Tuning an antibody Fv against a YdeI/OmpD-associated protein

The target is a Flavobacterium protein of the YdeI/OmpD-associated family, possibly a single domain of it: MIHLAPDESTYGMPISEEFQEVLASDPEGSDWFHQLTPGKQRSLLHVINKIKSSQLKIQRSFVILEHLKRQQGKLDYQILNQDIKAFNEKMSL

The starting Fv is: VH: EVKLVESGPELKKPGETVKISCKASGFTSKGKNINWVKQAPGKGLKWMGWINIKNGKPTYADDFKGRFAFSLETSASTAYLQINNLKNEDTATYFCARGFKRLPHLDYWGQGTTLTVSS VL: DIVMTQAPATLSVTPGDRVSLSCRASQSIDTFLYWYQQKSHESPRLLLKYVVFRASGIPSRFSGSGSGSDFTLTINSVEPEDVGMYYCQNGDQDSVTFGGGTKLEIK

Predicted starting complex, target first:
Amino acid sequence: MIHLAPDESTYGMPISEEFQEVLASDPEGSDWFHQLTPGKQRSLLHVINKIKSSQLKIQRSFVILEHLKRQQGKLDYQILNQDIKAFNEKMSL
Amino acid sequence: EVKLVESGPELKKPGETVKISCKASGFTSKGKNINWVKQAPGKGLKWMGWINIKNGKPTYADDFKGRFAFSLETSASTAYLQINNLKNEDTATYFCARGFKRLPHLDYWGQGTTLTVSS
Amino acid sequence: DIVMTQAPATLSVTPGDRVSLSCRASQSIDTFLYWYQQKSHESPRLLLKYVVFRASGIPSRFSGSGSGSDFTLTINSVEPEDVGMYYCQNGDQDSVTFGGGTKLEIK
Repeated sequence: MIHLAPDESTYGMPISEEFQEVLASDPEGSDWFHQLTPGKQRSLLHVINKIKSSQLKIQRSFVILEHLKRQQGKLDYQILNQDIKAFNEKMSL
Repeated sequence: EVKLVESGPELKKPGETVKISCKASGFTSKGKNINWVKQAPGKGLKWMGWINIKNGKPTYADDFKGRFAFSLETSASTAYLQINNLKNEDTATYFCARGFKRLPHLDYWGQGTTLTVSS
Repeated sequence: DIVMTQAPATLSVTPGDRVSLSCRASQSIDTFLYWYQQKSHESPRLLLKYVVFRASGIPSRFSGSGSGSDFTLTINSVEPEDVGMYYCQNGDQDSVTFGGGTKLEIK
């Protein structure tokens, strides 16, 4: 059987391996992410993809999925930015 | 549903070999590994290493470089832990657990395989 | 090698107590710190990832804090089913290390 390379066009843009692993590790968060419209999915992928650090991609991925769970699938960038800021402050103790 | 099912209890004598299996289901191989963790009776958890599910490459903790071998049978979705030349201190419960290439936490665990090594 | 030291070895509490379990690394491990619960005769269960993120199904009474080399697992109001061993774990892409564990018991 011919092995096909992963189809990065599933979302209309690449998905980082970091976010793929975070999604696989968090079924509830993954369900909320995949219930988003394709445009909202791509906007979140862009947020992660522009990060250079692999560790920060992972941390941001967790924060994004926690946001979706807390907001029951409603992506709200003002609240998400607050969540990111709160996480960064907590970790700089 | 992610599930790891280990083989049953083993009773062995020193010098023998044991092969413990861990059958995995409910997830794909990309970016994942199977970890092996030892717990001697009444003791804590000790990481033995992992095996990359996609390419079968093992990594061993320093204390487990020797008599211990990890392998895969991908057609059966099964990881193996082999312990050669068994010693009394090998008496323990052995867990398999799923990890990720980039996420070192162990999110799903097998039920454990109890190994008793005695004369 | 990084050594993970947990204290106390045993913690005896009354249901409803707020308790804190300590985990200390021999050198800075940034945020690569995870917590597990193991009840008697059971497999370990992932509680917290990256210091603060609860694993799926973990009650909100469990929380984590710390950074660098000093970390704490807090149970805000202990319940009888929380009895068991608690392990911290450091790890990266190359290695995994567990602490020695803290036994939580009800007096």

The site is largely helical. VH CDR-H3 faces a target stretch from E17 to S25, rich in glutamate, and reaches across to I58 and F62. VL shares those last two and extends over target Q55, Q59, F87 and M91.

All structures and binding outcomes here are computed, with none measured. Numbering runs sequentially along each chain. Each mutant is compared with the baseline, the best design so far.

1. What happens with VH R102K and VL D30Q? Prediction: the modelled interaction gets stronger. In CDR-H3, K102 keeps arginine's salt bridges to target E17 and E18 and gives up the one to E21, while neighboring VH K101 picks up E17. In CDR-L1, Q30 still hydrogen-bonds to target Q55 and now rests against it too. VL Y50 also gains a hydrogen bond to target Q59. Either substitution could be responsible, and both enter the baseline.

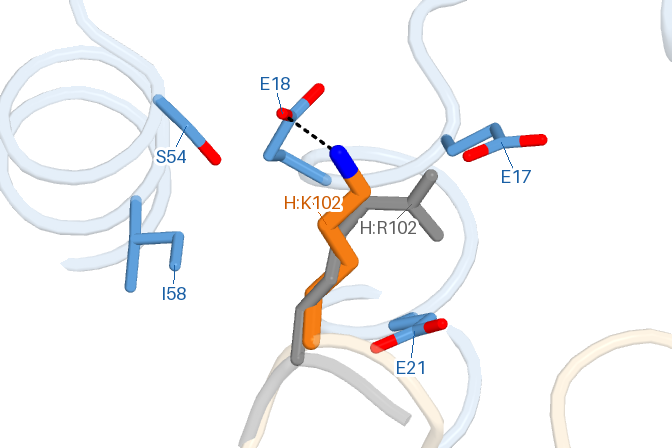
VH R102K beside target E17, E18 and E21, with the old side chain gray, the new one orange and target residues blue. Throughout, dashed lines are the polar contacts of just the one model drawn; only those that persist from model to model count as bonds in the text.

2. Does VH K30I make a difference? Prediction: computed binding stays about level. This CDR-H1 lysine only grazes target Q20, and isoleucine merely brushes Q20 and H3. The position seems too peripheral for the lost charge to matter, and the baseline stands.

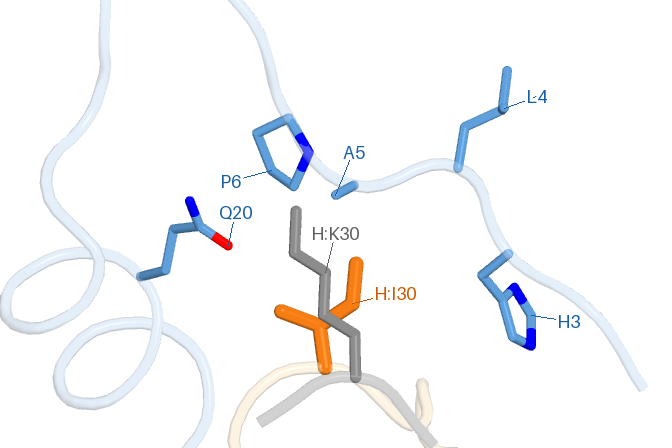
VH K30I near target H3 and Q20.

3. How does VH F100L fare? Prediction: it is expected to reduce affinity. The CDR-H3 phenylalanine lies across target E21, A24 and S25, whereas leucine reaches only E21. VL Y50 also loses touch with target F87. A broad, flat ring probably covers this helix surface better than a shorter, branched side chain, so F100 stays.

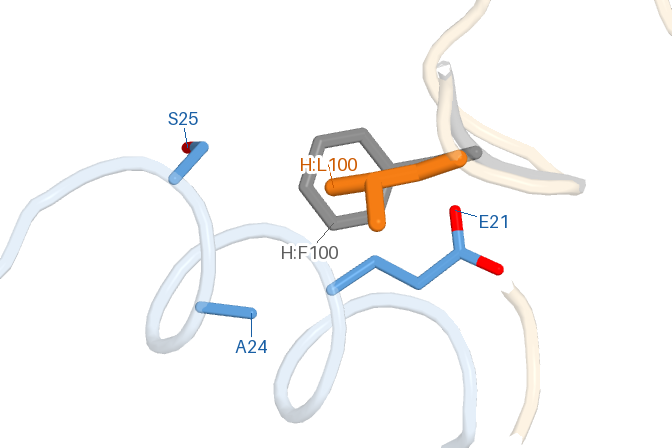
VH F100L with target E21, A24 and S25.

4. What about VH K32T? Prediction: the ranking hardly moves. The lysine in CDR-H1 makes glancing contact with target A24, and threonine makes no lasting contact at all. There was apparently little to lose, and the substitution is not kept.

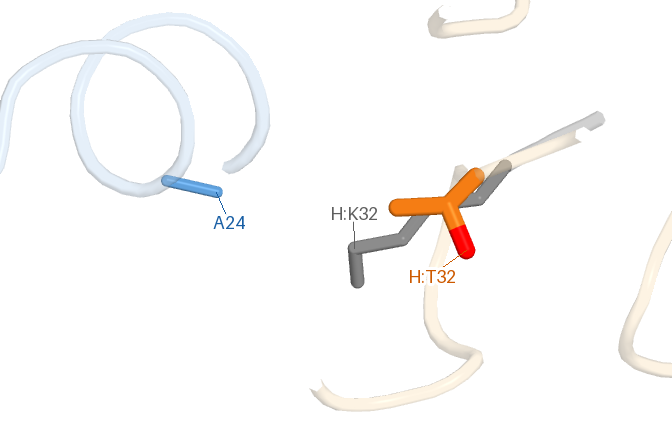
VH K32T near target A24.

5. What do VH K102E and VL Y50W do together? Prediction: computed binding goes down. At VH 102, salt bridges to target E17 and E18 give way to a carboxylate beside two like charges. In CDR-L2, tryptophan keeps target I58 and F62 and adds Q55, but loses F87 and tyrosine's hydrogen bond to Q59. Repulsion is a likely cause, though the tryptophan may contribute. Both are dropped.

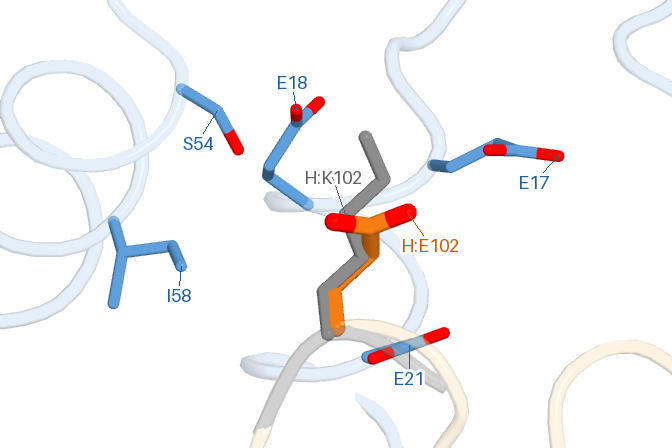
VH K102E with target E17, E18 and E21.

6. How do VH K101M, VH L103K and VL F32W combine? Prediction: the modelled interaction gets far weaker. No reliable bound arrangement emerges, so only the old contacts can guide us. K101 paired with target E17, L103 sat against V22 and I58, and F32 leaned on Q55. Removing a salt bridge while putting charge into a greasy spot could be costly, but the effects cannot be separated. The baseline stays.

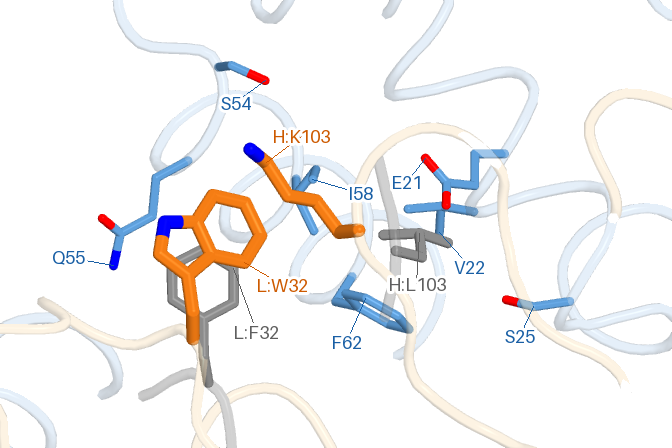
VH L103K and VL F32W among target V22, Q55, I58 and F62.

7. What comes of VH G31S? Prediction: expected affinity is essentially unchanged. Glycine hardly meets target E21, while serine settles against it and hydrogen-bonds to E17. Meanwhile, VL Q30 and Y50 lose their hydrogen bonds to target Q55 and Q59. Gains and losses may cancel, and G31 remains.

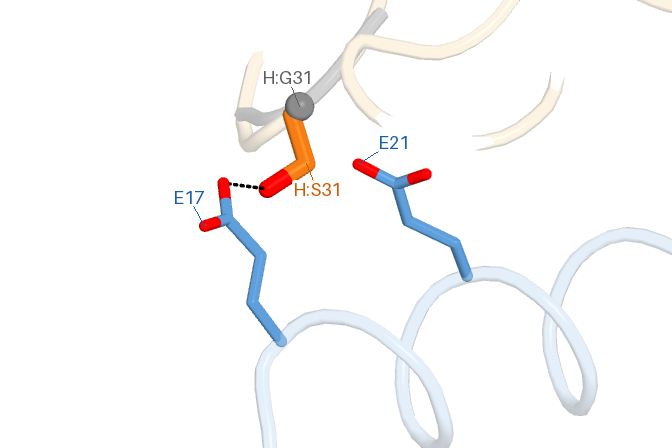
VH G31S with target E17 and E21.

8. Where do VH L103W, VL K49H and VL F53N land? Prediction: the mutant ranks far lower. Its docking is too uncertain to read. Previously, L103 fitted against target V22 and I58, framework K49 hydrogen-bonded to the S25 backbone, and F53 in CDR-L2 covered F62, E66 and F87. Crowding from tryptophan, histidine's shorter reach and the missing ring at 53 are all plausible costs. None of the three is kept.

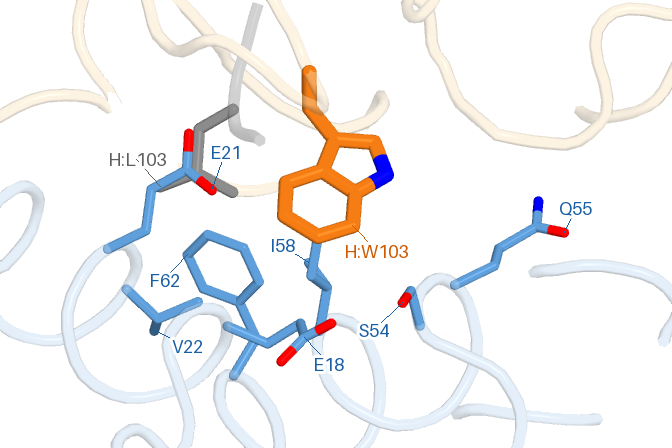
VH L103W among target E21, V22, I58 and F62.

9. What is the effect of VH L103F with VL F53Y? Prediction: the pair is disfavored by the calculation. F103 keeps leucine's neighbors and adds target S25 and F62, but loses the backbone hydrogen bond to E21. Y53 holds on to target F62 and E66 while losing F87. The larger side chains may fit less comfortably, even though F103 touches more of the target. The baseline is unchanged.

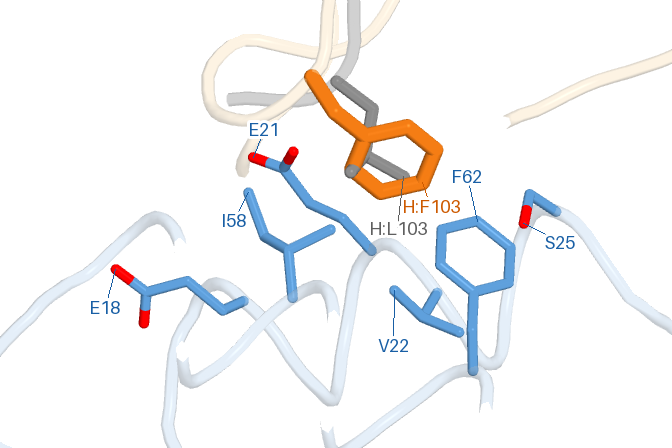
VH L103F with target V22, S25, I58 and F62.

10. What follows from VH F100L, VH L103Y and VL V52F? Prediction: computed binding drops sharply. The Fv shifts on the target. L100 again misses target A24 and S25, and Y103 leaves V22 and hydrogen-bonds to E18 and S54. In CDR-L2, F52 retains M91 but loses F87 and K90. VH K101 also loses its salt bridge to target E17. The new polar contacts seem a poor trade for the original fit, and the mutant is set aside.

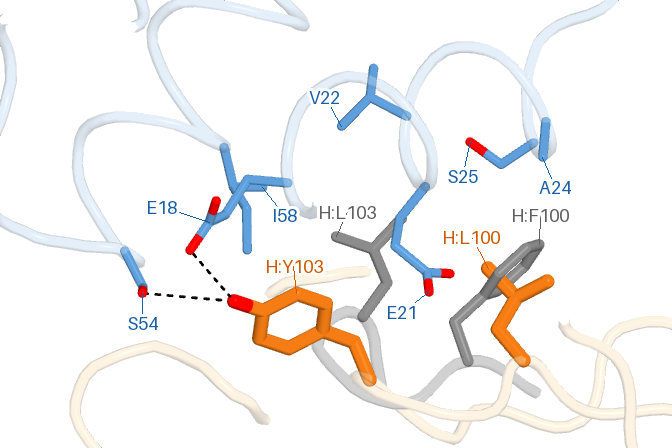
VH L103Y and F100L with target E18, E21, V22, A24, S25 and S54.

11. How do VH D107S and VL V52L compare with the baseline? Prediction: the modelled interaction gets weaker. D107, in CDR-H3, only skims target S25, and serine has no consistent partner. L52 meets target F87, K90 and M91 just as valine does. The contacts do not explain the decline, and neither substitution is retained.

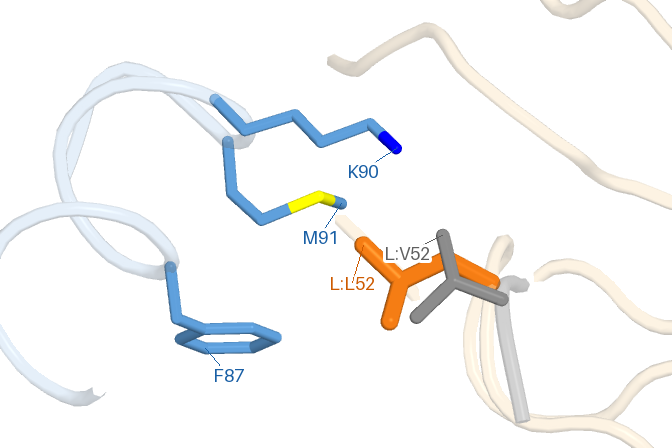
VL V52L with target F87, K90 and M91.

12. What happens with VH K30V, K101P and H105F? Prediction: the combination is expected to enhance affinity. V30 stays at the margin near target Q20. P101 gives up lysine's salt bridge to E17 and backbone hydrogen bond to E21, and VL Y50 loses target Q59 and F87. However, F105 sits against target S25 and F62, which histidine scarcely reached. That packing may outweigh the losses, and proline may stiffen CDR-H3, but neither is tested alone. All three join the baseline.

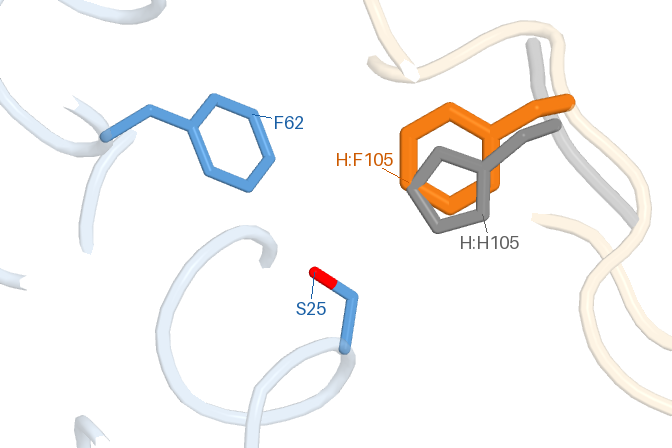
VH H105F with target S25 and F62.

13. What do VH L103V, VH F105L and VL F53I bring? Prediction: the mutant ranks lower. V103 trades target V22 for F62, L105 keeps S25 but loses F62, and I53 still meets F62, E66 and F87. VL T31 also loses its hydrogen bond to target Q59. Smaller side chains may fill the space around target V22 and F62 less well. The baseline holds.

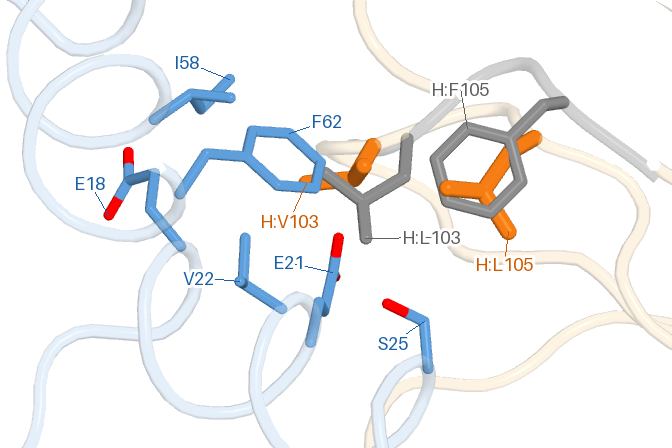
VH L103V and F105L with target V22, S25, I58 and F62.

14. What does VL F32K do? Prediction: computed binding goes up. This CDR-L1 position lies against target Q55 before and after, with no new salt bridge or hydrogen bond. A flexible side chain with a charged tip may suit this polar spot better than a ring, though the contacts leave the gain unexplained. K32 becomes part of the VL baseline.

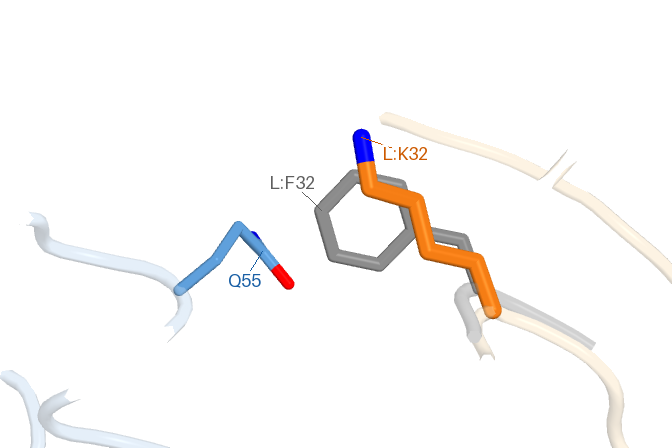
VL F32K beside target Q55.

15. Does VH G31N change anything? Prediction: the calculation shows no clear preference. Asparagine hydrogen-bonds to target Q20 and rests on E21, which glycine only brushed. As with serine, the extra bond brings no net gain, perhaps because water competes well at the interface's edge. Glycine stays.

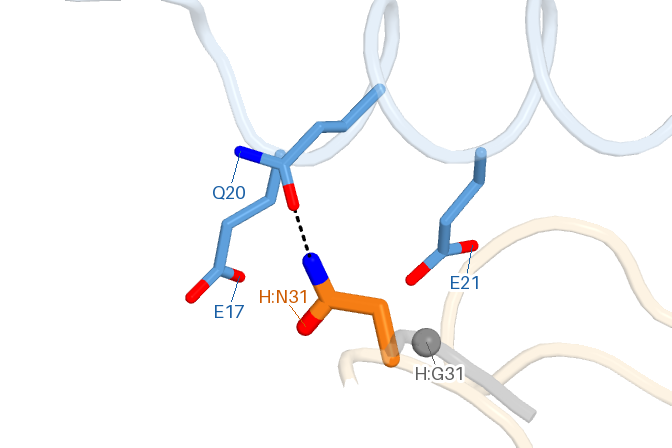
VH G31N with target E17, Q20 and E21.

16. How does the Fv respond to VH F100L, VH F105R and VL F53G? Prediction: the mutant is strongly disfavored by the calculation. The model cannot place it on the target with confidence. Gone are the rings that covered target E21, A24 and S25 (F100), S25 and F62 (F105), and F62, V63, E66 and F87 (F53). F100L was already unfavorable alone, and the other losses probably compound it. Nothing is carried forward.

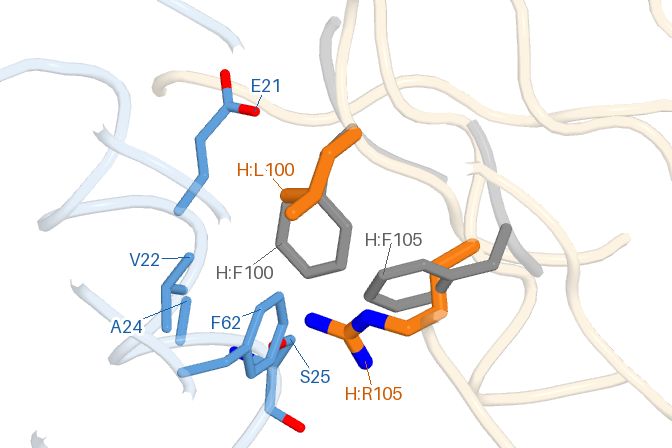
VH F100L and F105R, laid onto the baseline's pose, near target E21, A24, S25 and F62.

17. What results from VH P101S and F105H? Prediction: the pair is expected to reduce affinity. Serine hydrogen-bonds to target E17 and E21, where proline made little contact, but the restored histidine again falls short of packing firmly against S25 and F62. As in mutant 12, the predictions favor P101 and F105 together over extra polar bonds, without separating their roles. Both are retained.

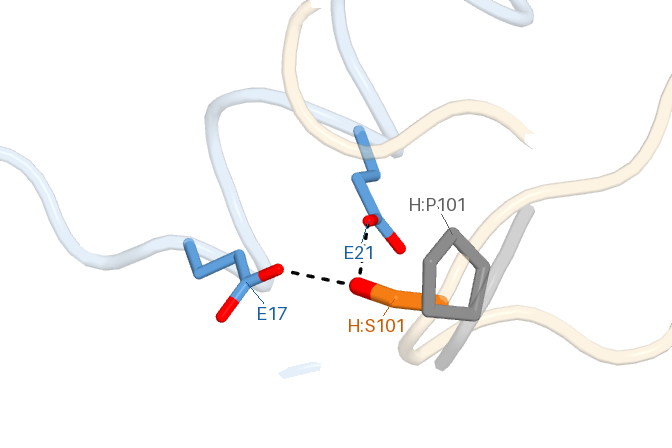
VH P101S with target E17 and E21.

The best design overall is mutant 14, which ranks far above the start and has a confidently predicted interface. It carries VH K30V, K101P, R102K and H105F, with VL D30Q and F32K.

Its sequence is: VH: EVKLVESGPELKKPGETVKISCKASGFTSVGKNINWVKQAPGKGLKWMGWINIKNGKPTYADDFKGRFAFSLETSASTAYLQINNLKNEDTATYFCARGFPKLPFLDYWGQGTTLTVSS VL: DIVMTQAPATLSVTPGDRVSLSCRASQSIQTKLYWYQQKSHESPRLLLKYVVFRASGIPSRFSGSGSGSDFTLTINSVEPEDVGMYYCQNGDQDSVTFGGGTKLEIK

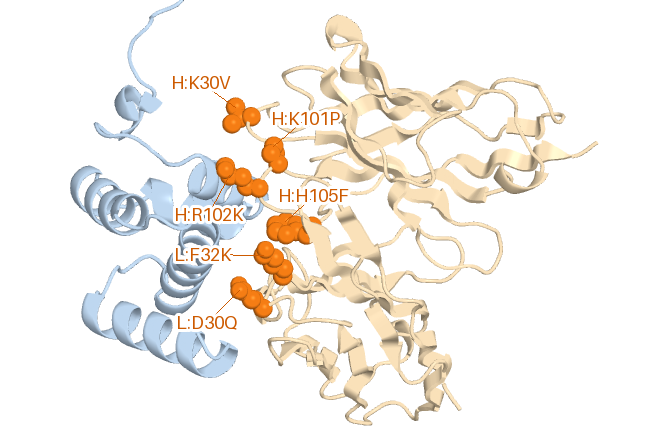
The final complex, with the target pale blue, the binder pale orange and side chains that differ from the start as orange spheres.

So what does this target want? The predictions favor a hydrophobic center with polar contacts around it. In VH, that means an aromatic F100 over target E21, A24 and S25, a medium-sized L103 against V22 and I58, and F105 against S25 and F62, accompanied by P101. In VL, Y50 and F53 surround target F62, while a compact V52 meets F87, K90 and M91. Every mutant altering VH L103, VL V52 or VL F53 ranks lower, although each carries other substitutions too.

Around that center, the predictions favor a positive charge at VH 102 facing target E17 and E18, and lysine over phenylalanine at VL 32 beside Q55. VH R98 and VL K49 hydrogen-bond to the target backbone at A24 and S25, and VL T31 to target Q59.

The calculations argue against an acid at VH 102, stripping the central aromatic rings, and resizing or charging VH 103. Extra hydrogen bonds are no guarantee of progress, and single substitutions at VH 30 to 32 leave predicted binding about where it was.